# A nanobody against 4-carboxymuconolactone decarboxylase

The target was 4-carboxymuconolactone decarboxylase from Hyphomicrobiales, possibly a single domain of the enzyme.

Target sequence: MRRLIGENNYRERSEHVRSFGAELQEVAEQFVFEEVWMREGLDWRSRSLLCLGALTARGMWRPLRLHLHGAFNNGLTETEIREAIIHLAVYCGFPNASEANHVVEQVLAERRRPEPDAKE

Its site was mostly helical, with target F33, W37, M38 and W44 offering hydrophobic surface, E29, E34 and E35 adding negative charge, and a further stretch running from L66 to N74.

Starting nanobody: QVQLQESGGGLVQAGGSLRLSCAKSGRTDDILLTGWFRQAPGKEREFVAAIVLRSGRTNYADSVKGRFTILRDKGMNTAYLQMNSLEPEDTAVYYCAAMDPRFAAFPIFQFWGQGTQVTVSS

This is the structural model for those sequences.
């Protein structure tokens, strides 16, 4: 493929550059947004907290990083995130909670820099 | 590449209305979701509203339900945020954002406008 930036964006000559998993991702994200996140009954802040909990418990640190950006965008504060991780330590164990804190530090550093489209 | 430009911000008295516009240009044909976020001084950016462009399904933050309406035009190149019954607490920079599911894991908006100031005075 031509064109794209460390990861796949180089061109005016094609509409879009797709990664190997793009079709699966597109199907999953359409279902996730249209059928789950857009539901009433639970707000986006609360849905973000559920995601942070599940990802911390499973040790999925790269997805956790992305969901922390989403959580801040959904209005969770640093204090609320700190309290959430303290709470999770009781149920997920202190090593997982400690690693989640490390991921928060990374996310906070990313949000203070002038590169808003940072990729993983 | 998608580019977003907000307009329609300004100063308004409490109880008043404003309508924000977000014009989208570039490769917009795979955009699934358009949203509005806001950021008051010293606070984190927070979700306001989102619309799924093809279905028209919407979601609103509790703080704005019943007062704000997110809309799209028929061409789907412009999204709007109609803001009624404005309160001083609505004062913030408002950002338009767009999501193309092919470029990131959920829940990430990849494309952001530069923001438009909304100020609600007593």
């Amino acid at each position: 493929m031509r064109r794209l930036i460390g990861e796949n964006n180089y061109r005016e000559r094609s509409e879009h550059v797709r990664s190997f998993g793009a079709e699966l991702q597109e199907v999953a994200e359409q279902f996730v947004f249209e059928e789950v996140w857009m539901r009433e009954g639970l707000d986006w802040r609360s849905r973000s907290l559920l995601c942070l909990g599940a990802l911390t418990a499973r040790g999925m640190w790269r997805p956790l990083r992305l969901h922390l950006h989403g959580a801040f965008n959904n209005g969770l504060t640093e204090t609320e995130i700190r309290e959430a991780i303290i709470h999770l330590a009781v149920y997920c164990g202190f090593p997982n909670a400690s690693e989640a804190n490390h991921v928060v530090e990374q996310v906070l550093a990313e949000r203070r820099r002038p590169e808003p489209d940072a990729k993983e | 590449q998608v580019q977003l430009q907000e307009s329609g911000g300004g100063l308004v008295q409490a109880g008043g209305s404003l309508r924000l516009s977000c014009a989208k240009s570039g490769r917009t044909d795979d955009i699934l979701l358009t949203g509005w976020f806001r950021q008051a001084p010293g606070k984190e950016r927070e979700f306001v509203a989102a619309i799924v462009l093809r279905s028209g399904r919407t979601n609103y933050a509790d703080s704005v339900k019943g007062r704000f309406t997110i809309l799209r035009d028929k061409g789907m190149n412009t999204a709007y945020l109609q803001m009624n019954s404005l309160e001083p607490e609505d004062t913030a920079v408002y950002y338009c954002a767009a999501m193309d599911p092919r470029f990131a894991a959920f829940p990430i908006f990849q494309f952001w406008g530069q923001g438009t100031q909304v100020t609600v005075s007593s």

Residues are numbered sequentially along each chain, not by an antibody scheme, and belong to the binder unless marked as the target's. Initially, the CDR1 loop lay against target F33 and M38, CDR2 met target E34 and M38, and CDR3 spanned the site. All structures and mutation effects were inferred by computation, and none was measured. Each design was made from the best so far, called the baseline, and compared with it.

## The loops around target F33 and M38

L33->V + A50->W + I108->Y was predicted to make the nanobody less potent at binding. L33 had touched target F33 and M38, A50 had grazed target M38 and W44, and I108 had rested on target L66. The variant could not be placed reliably. Two bulky rings may have crowded the interface, but no single mutation could be blamed.

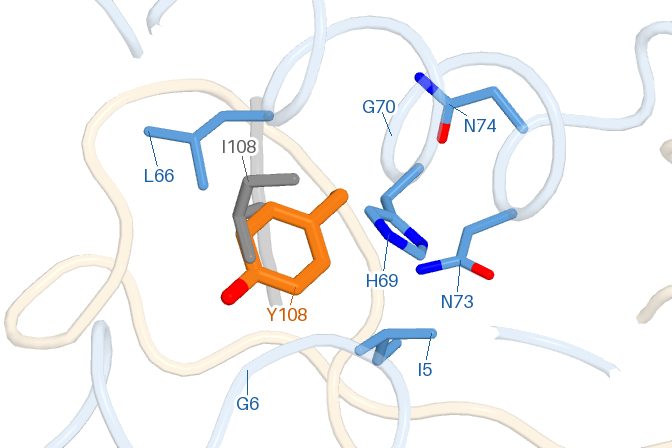
I108->Y near target L66, H69 and N73, with the old side chain gray, the new one orange and target residues blue. Here and below, any dashes link polar atoms that lie close in one sampled model; the discussion ignores those that don't recur across predictions.

F106->Y + P107->M likely left modelled binding neither tighter nor looser. Y106 added target L66 to its H67 contact. M107 kept target F33 and W37, traded H67 for W44 and N74, and hydrogen-bonded through its backbone to target N73. However, the pose shifted and L33, M99 and P101 each lost a contact, perhaps cancelling the gains.

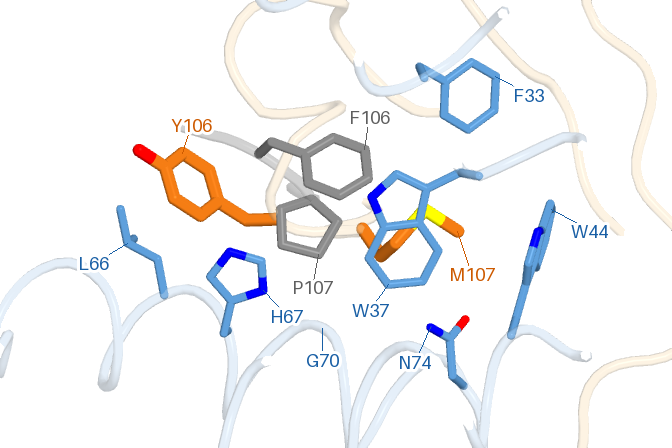
F106->Y + P107->M among target F33, W37, W44 and H67.

In the computational screen, R57->Y was predicted to weaken binding. The CDR2 arginine had hydrogen-bonded to the backbone of target E34 and leaned on target M38. No dependable pose emerged with tyrosine, which may suit this acidic edge less than a flexible, positive side chain does.

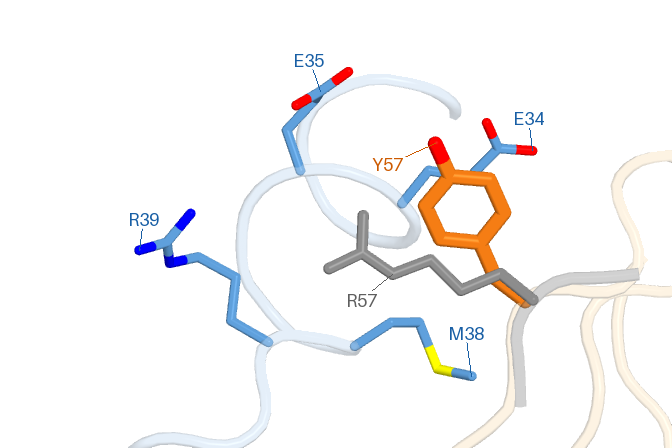
R57->Y beside target E34, E35 and M38.

In silico, the affinity of the N59->F variant declined. N59, also in CDR2, had sat against target M38. The variant's placement was uncertain, so a poor fit for the larger, nonpolar ring was only a possible explanation.

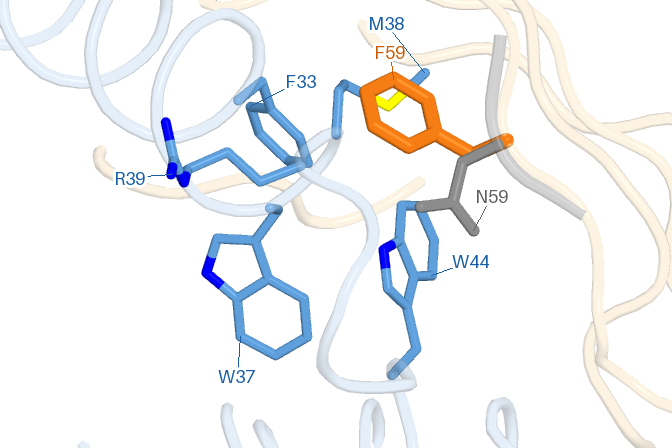
N59->F near target M38, R39 and W44, with the variant laid onto the earlier pose.

R57->N + F106->W lowered the predicted binding potency. It replaced both the arginine that reached target E34 and the ring that lay on target H67. Shorter reach or extra bulk could have been responsible, but neither was isolated and the pose was unreliable.

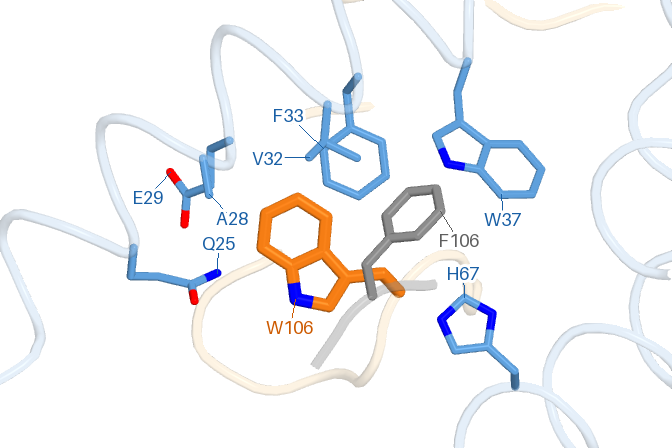
F106->W near target V32, W37 and H67.

L32->R, in CDR1, gave a binder expected to be about as tight as the baseline, which was still the starting sequence. Leucine had touched target F33, whereas arginine found no lasting partner, and L33 also lost target F33. A new hydrogen bond from the F103 backbone to target R13 may have compensated.

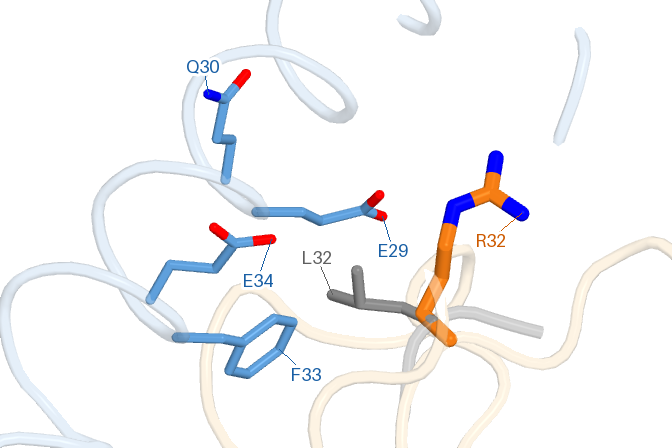
L32->R near target E29, F33 and E34.

## CDR3, from target R13 to the aromatic patch

A105->E was predicted to strengthen binding, and this design became the baseline. Alanine had only brushed target Q25, while glutamate formed a salt bridge with target R13. Pairing opposite charges plausibly helped, as may new packing of R57 on target E34 and A104 on target A28.

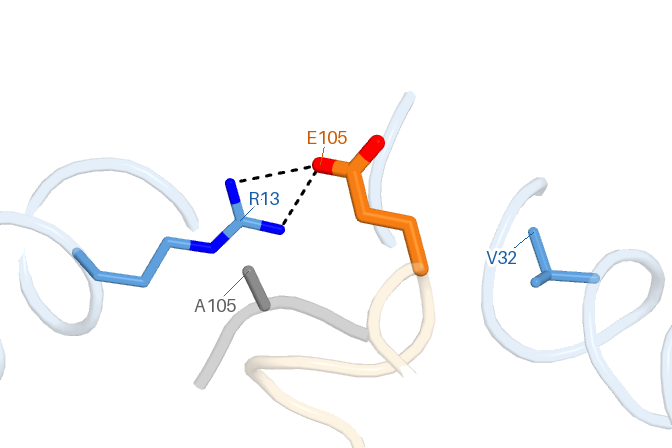
A105->E with target R13 and V32, the earlier binder laid onto the variant's pose.

With L33->A + F109->W, computed affinity improved, and both mutations were carried forward. A33 kept target F33 but gave up target M38. W109 retained target W44, added target F33 and N73, and made a backbone hydrogen bond to the latter. The broader ring may have covered the aromatic patch better, although its effect could not be separated from that of trimming CDR1.

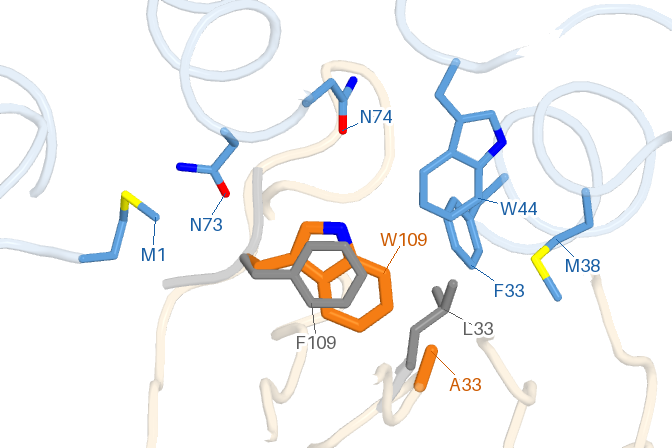
L33->A + F109->W around target F33, M38, W44 and N73.

M99->L rendered the modelled binder neither more nor less potent and was set aside. Both side chains lay against target F33, consistent with one medium-sized hydrophobic residue standing in for another.

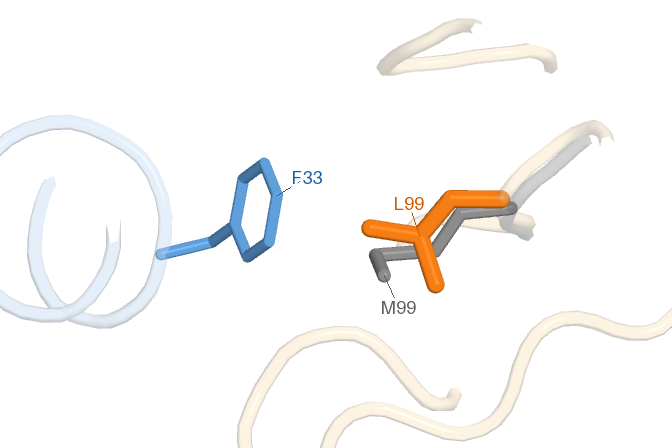
M99->L beside target F33.

P101->N likely made a looser binder, according to the prediction. Asparagine preserved proline's backbone hydrogen bond to target Q25 and its packing on target E29, so local contacts did not explain the decline. Elsewhere W109 lost target F33 while A104 and F106 gained contacts, suggesting that the loop had rearranged.

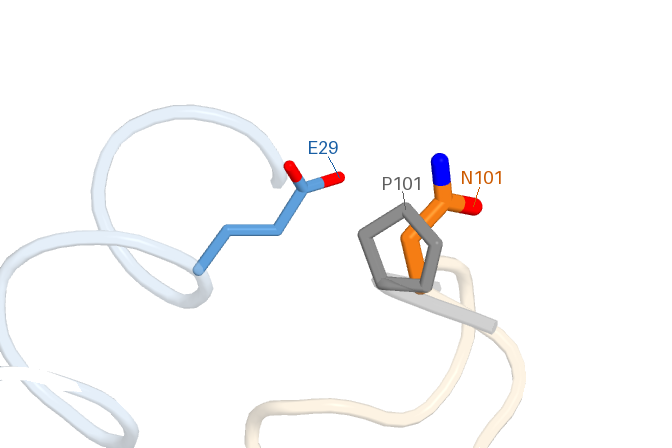
P101->N beside target E29.

In the screen, T34->V + P101->K + P107->M was predicted to leave binding unchanged, and the baseline stood. Position 34 in CDR1 had no stable contact before or after. K101 kept target E29 but lost the bond to target Q25, while M107 reached beyond target F33 and W37 to W44 and N74. N59 also lost a hydrogen bond to the backbone of target R39, so gains and losses may have balanced.

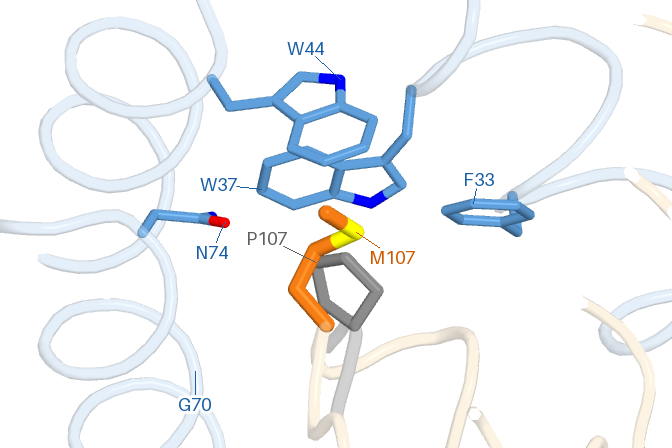
P107->M among target F33, W37, W44 and N74.

In silico, the affinity of M99->L + P101->K + P107->M improved over the baseline, and all three were kept. L99 stayed on target F33, and K101 again held target E29 without Q25. M107 made the same extended contacts, now with a backbone hydrogen bond to target N73, although E105 lost its salt bridge. L99 had been neutral alone, as had the other two alongside V34, so the benefit appeared to depend on the combination.

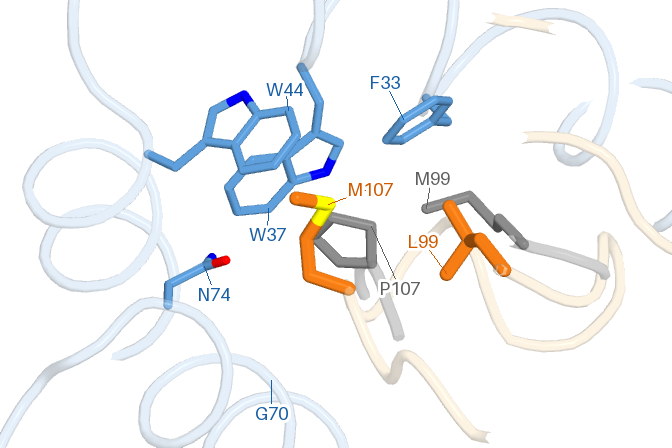
M99->L and P107->M near target F33, W37 and W44.

## The polar rim around target E29

A104->R rendered the binder far less potent in the prediction. Alanine had touched target F33. Arginine kept that contact, added target E29 and Q30, and hydrogen-bonded to the backbone of target E26. But K101 lost target E29, A50 lost target M38, and E105 left target V32 and sat near the like-charged target E29. The long side chain seemingly gained its contacts at the expense of other residues.

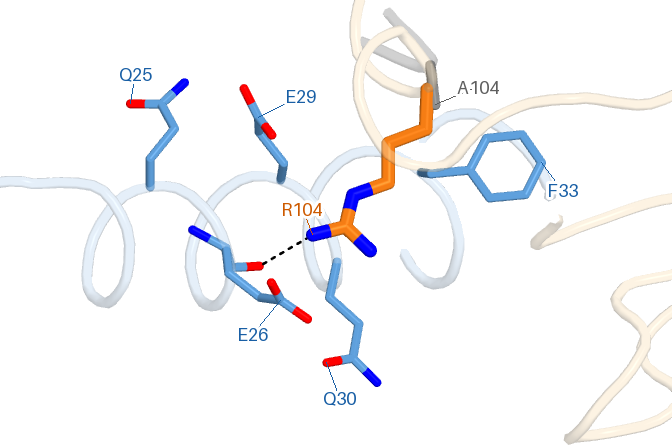
A104->R near target E26, E29, Q30 and F33.

R102->Y was expected to give a looser binder than the baseline. Arginine had only skimmed target Q25 and E29, whereas Y102 touched target S14 and made a backbone hydrogen bond to target R13. These added contacts did not account for the decline, though losing positive charge near an acidic surface might have.

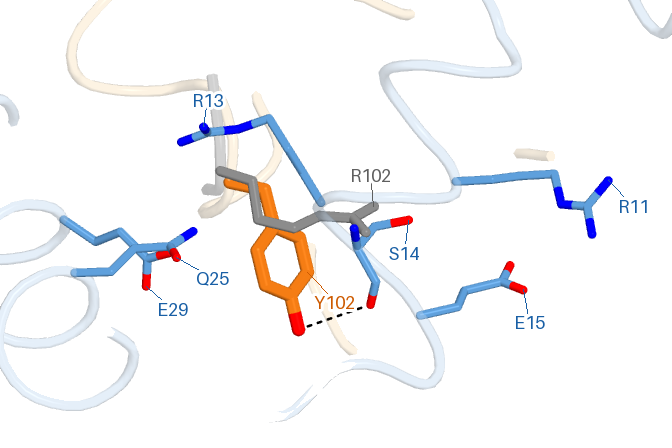
R102->Y near target R13, S14, Q25 and E29.

The screen predicted weaker binding for K101->S. Serine still touched target E29 and even restored the backbone hydrogen bond to target Q25. Lysine's length and positive charge may have mattered more beside that glutamate, although no salt bridge was seen.

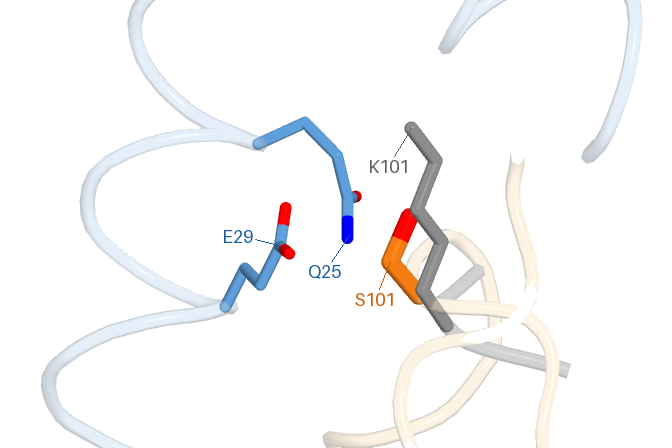
K101->S with target Q25 and E29.

## The flanks near target E12 and H67

The computed affinity of R27->M was on par with the baseline, which was retained. Neither side chain at this CDR1 position held a steady contact, so the charge apparently contributed little.

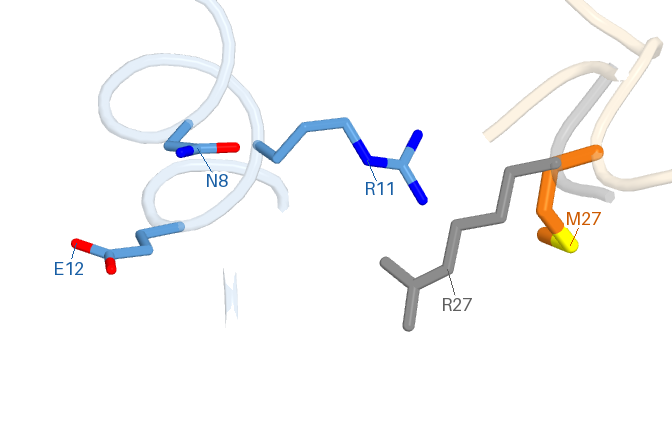
R27->M near target N8, R11 and E12.

R27->H left predicted potency about the same and was not adopted either. Histidine, like arginine, found no regular partner, consistent with a position outside the working interface.

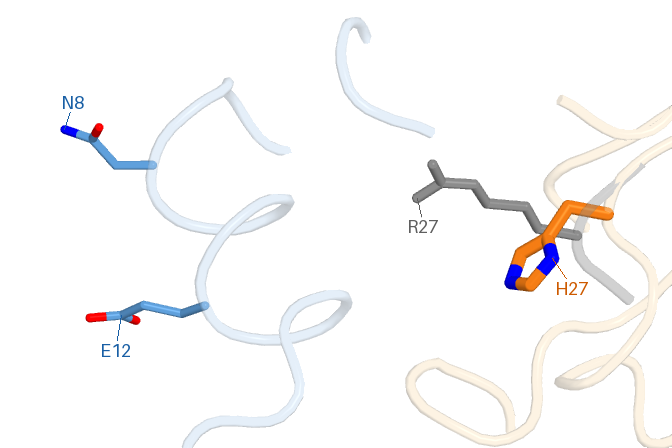
R27->H near target N8 and E12.

F106->M, in CDR3, likely loosened modelled binding. Both residues rested on target L66 and H67, so their partners alone offered no explanation. A flat, rigid ring may fit there better than a flexible chain, which would agree with tyrosine having been tolerated in a paired mutation.

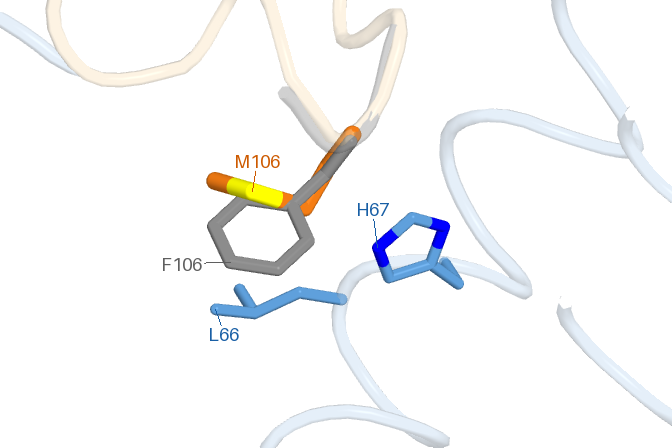
F106->M against target L66 and H67.

## The interface as a whole

The best design carried L33->A + M99->L + P101->K + A105->E + P107->M + F109->W. It was predicted to bind far better than the start, with a confidently modelled interface.

Final nanobody: QVQLQESGGGLVQAGGSLRLSCAKSGRTDDILATGWFRQAPGKEREFVAAIVLRSGRTNYADSVKGRFTILRDKGMNTAYLQMNSLEPEDTAVYYCAALDKRFAEFMIWQFWGQGTQVTVSS

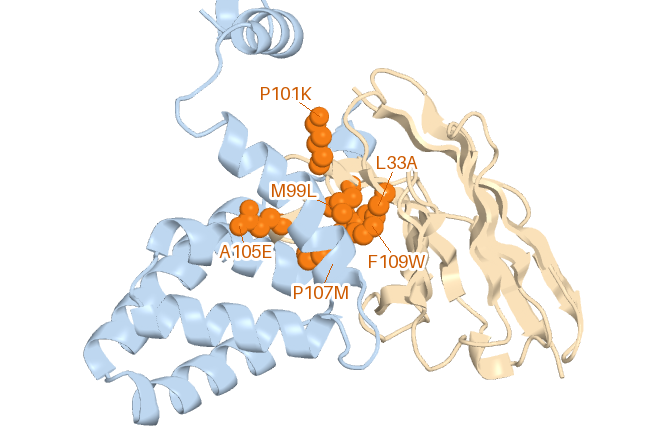
The final complex, with the target pale blue, the binder pale orange and the mutated side chains as orange spheres.

The predictions favored a hydrophobic CDR3 core: M107 and W109 over target F33 and W44, L99 on target F33, and an aromatic residue at 106 with I108 against target L66. Around it they favored a small residue at 104, lysine at 101 and arginine at 102. Glutamate at 105 helped when introduced, though its salt bridge did not persist. In CDR2, R57 and N59 supplied hydrogen bonds to the target backbone at E34 and M38. The gains involving A33, L99, K101, M107 and W109 came in groups, which the predictions support keeping together.

The predictions disfavored aromatic replacements at 57, 59 and 102, asparagine or serine at 101, methionine at 106 and, above all, arginine at 104, where extra local contacts came with losses across the interface.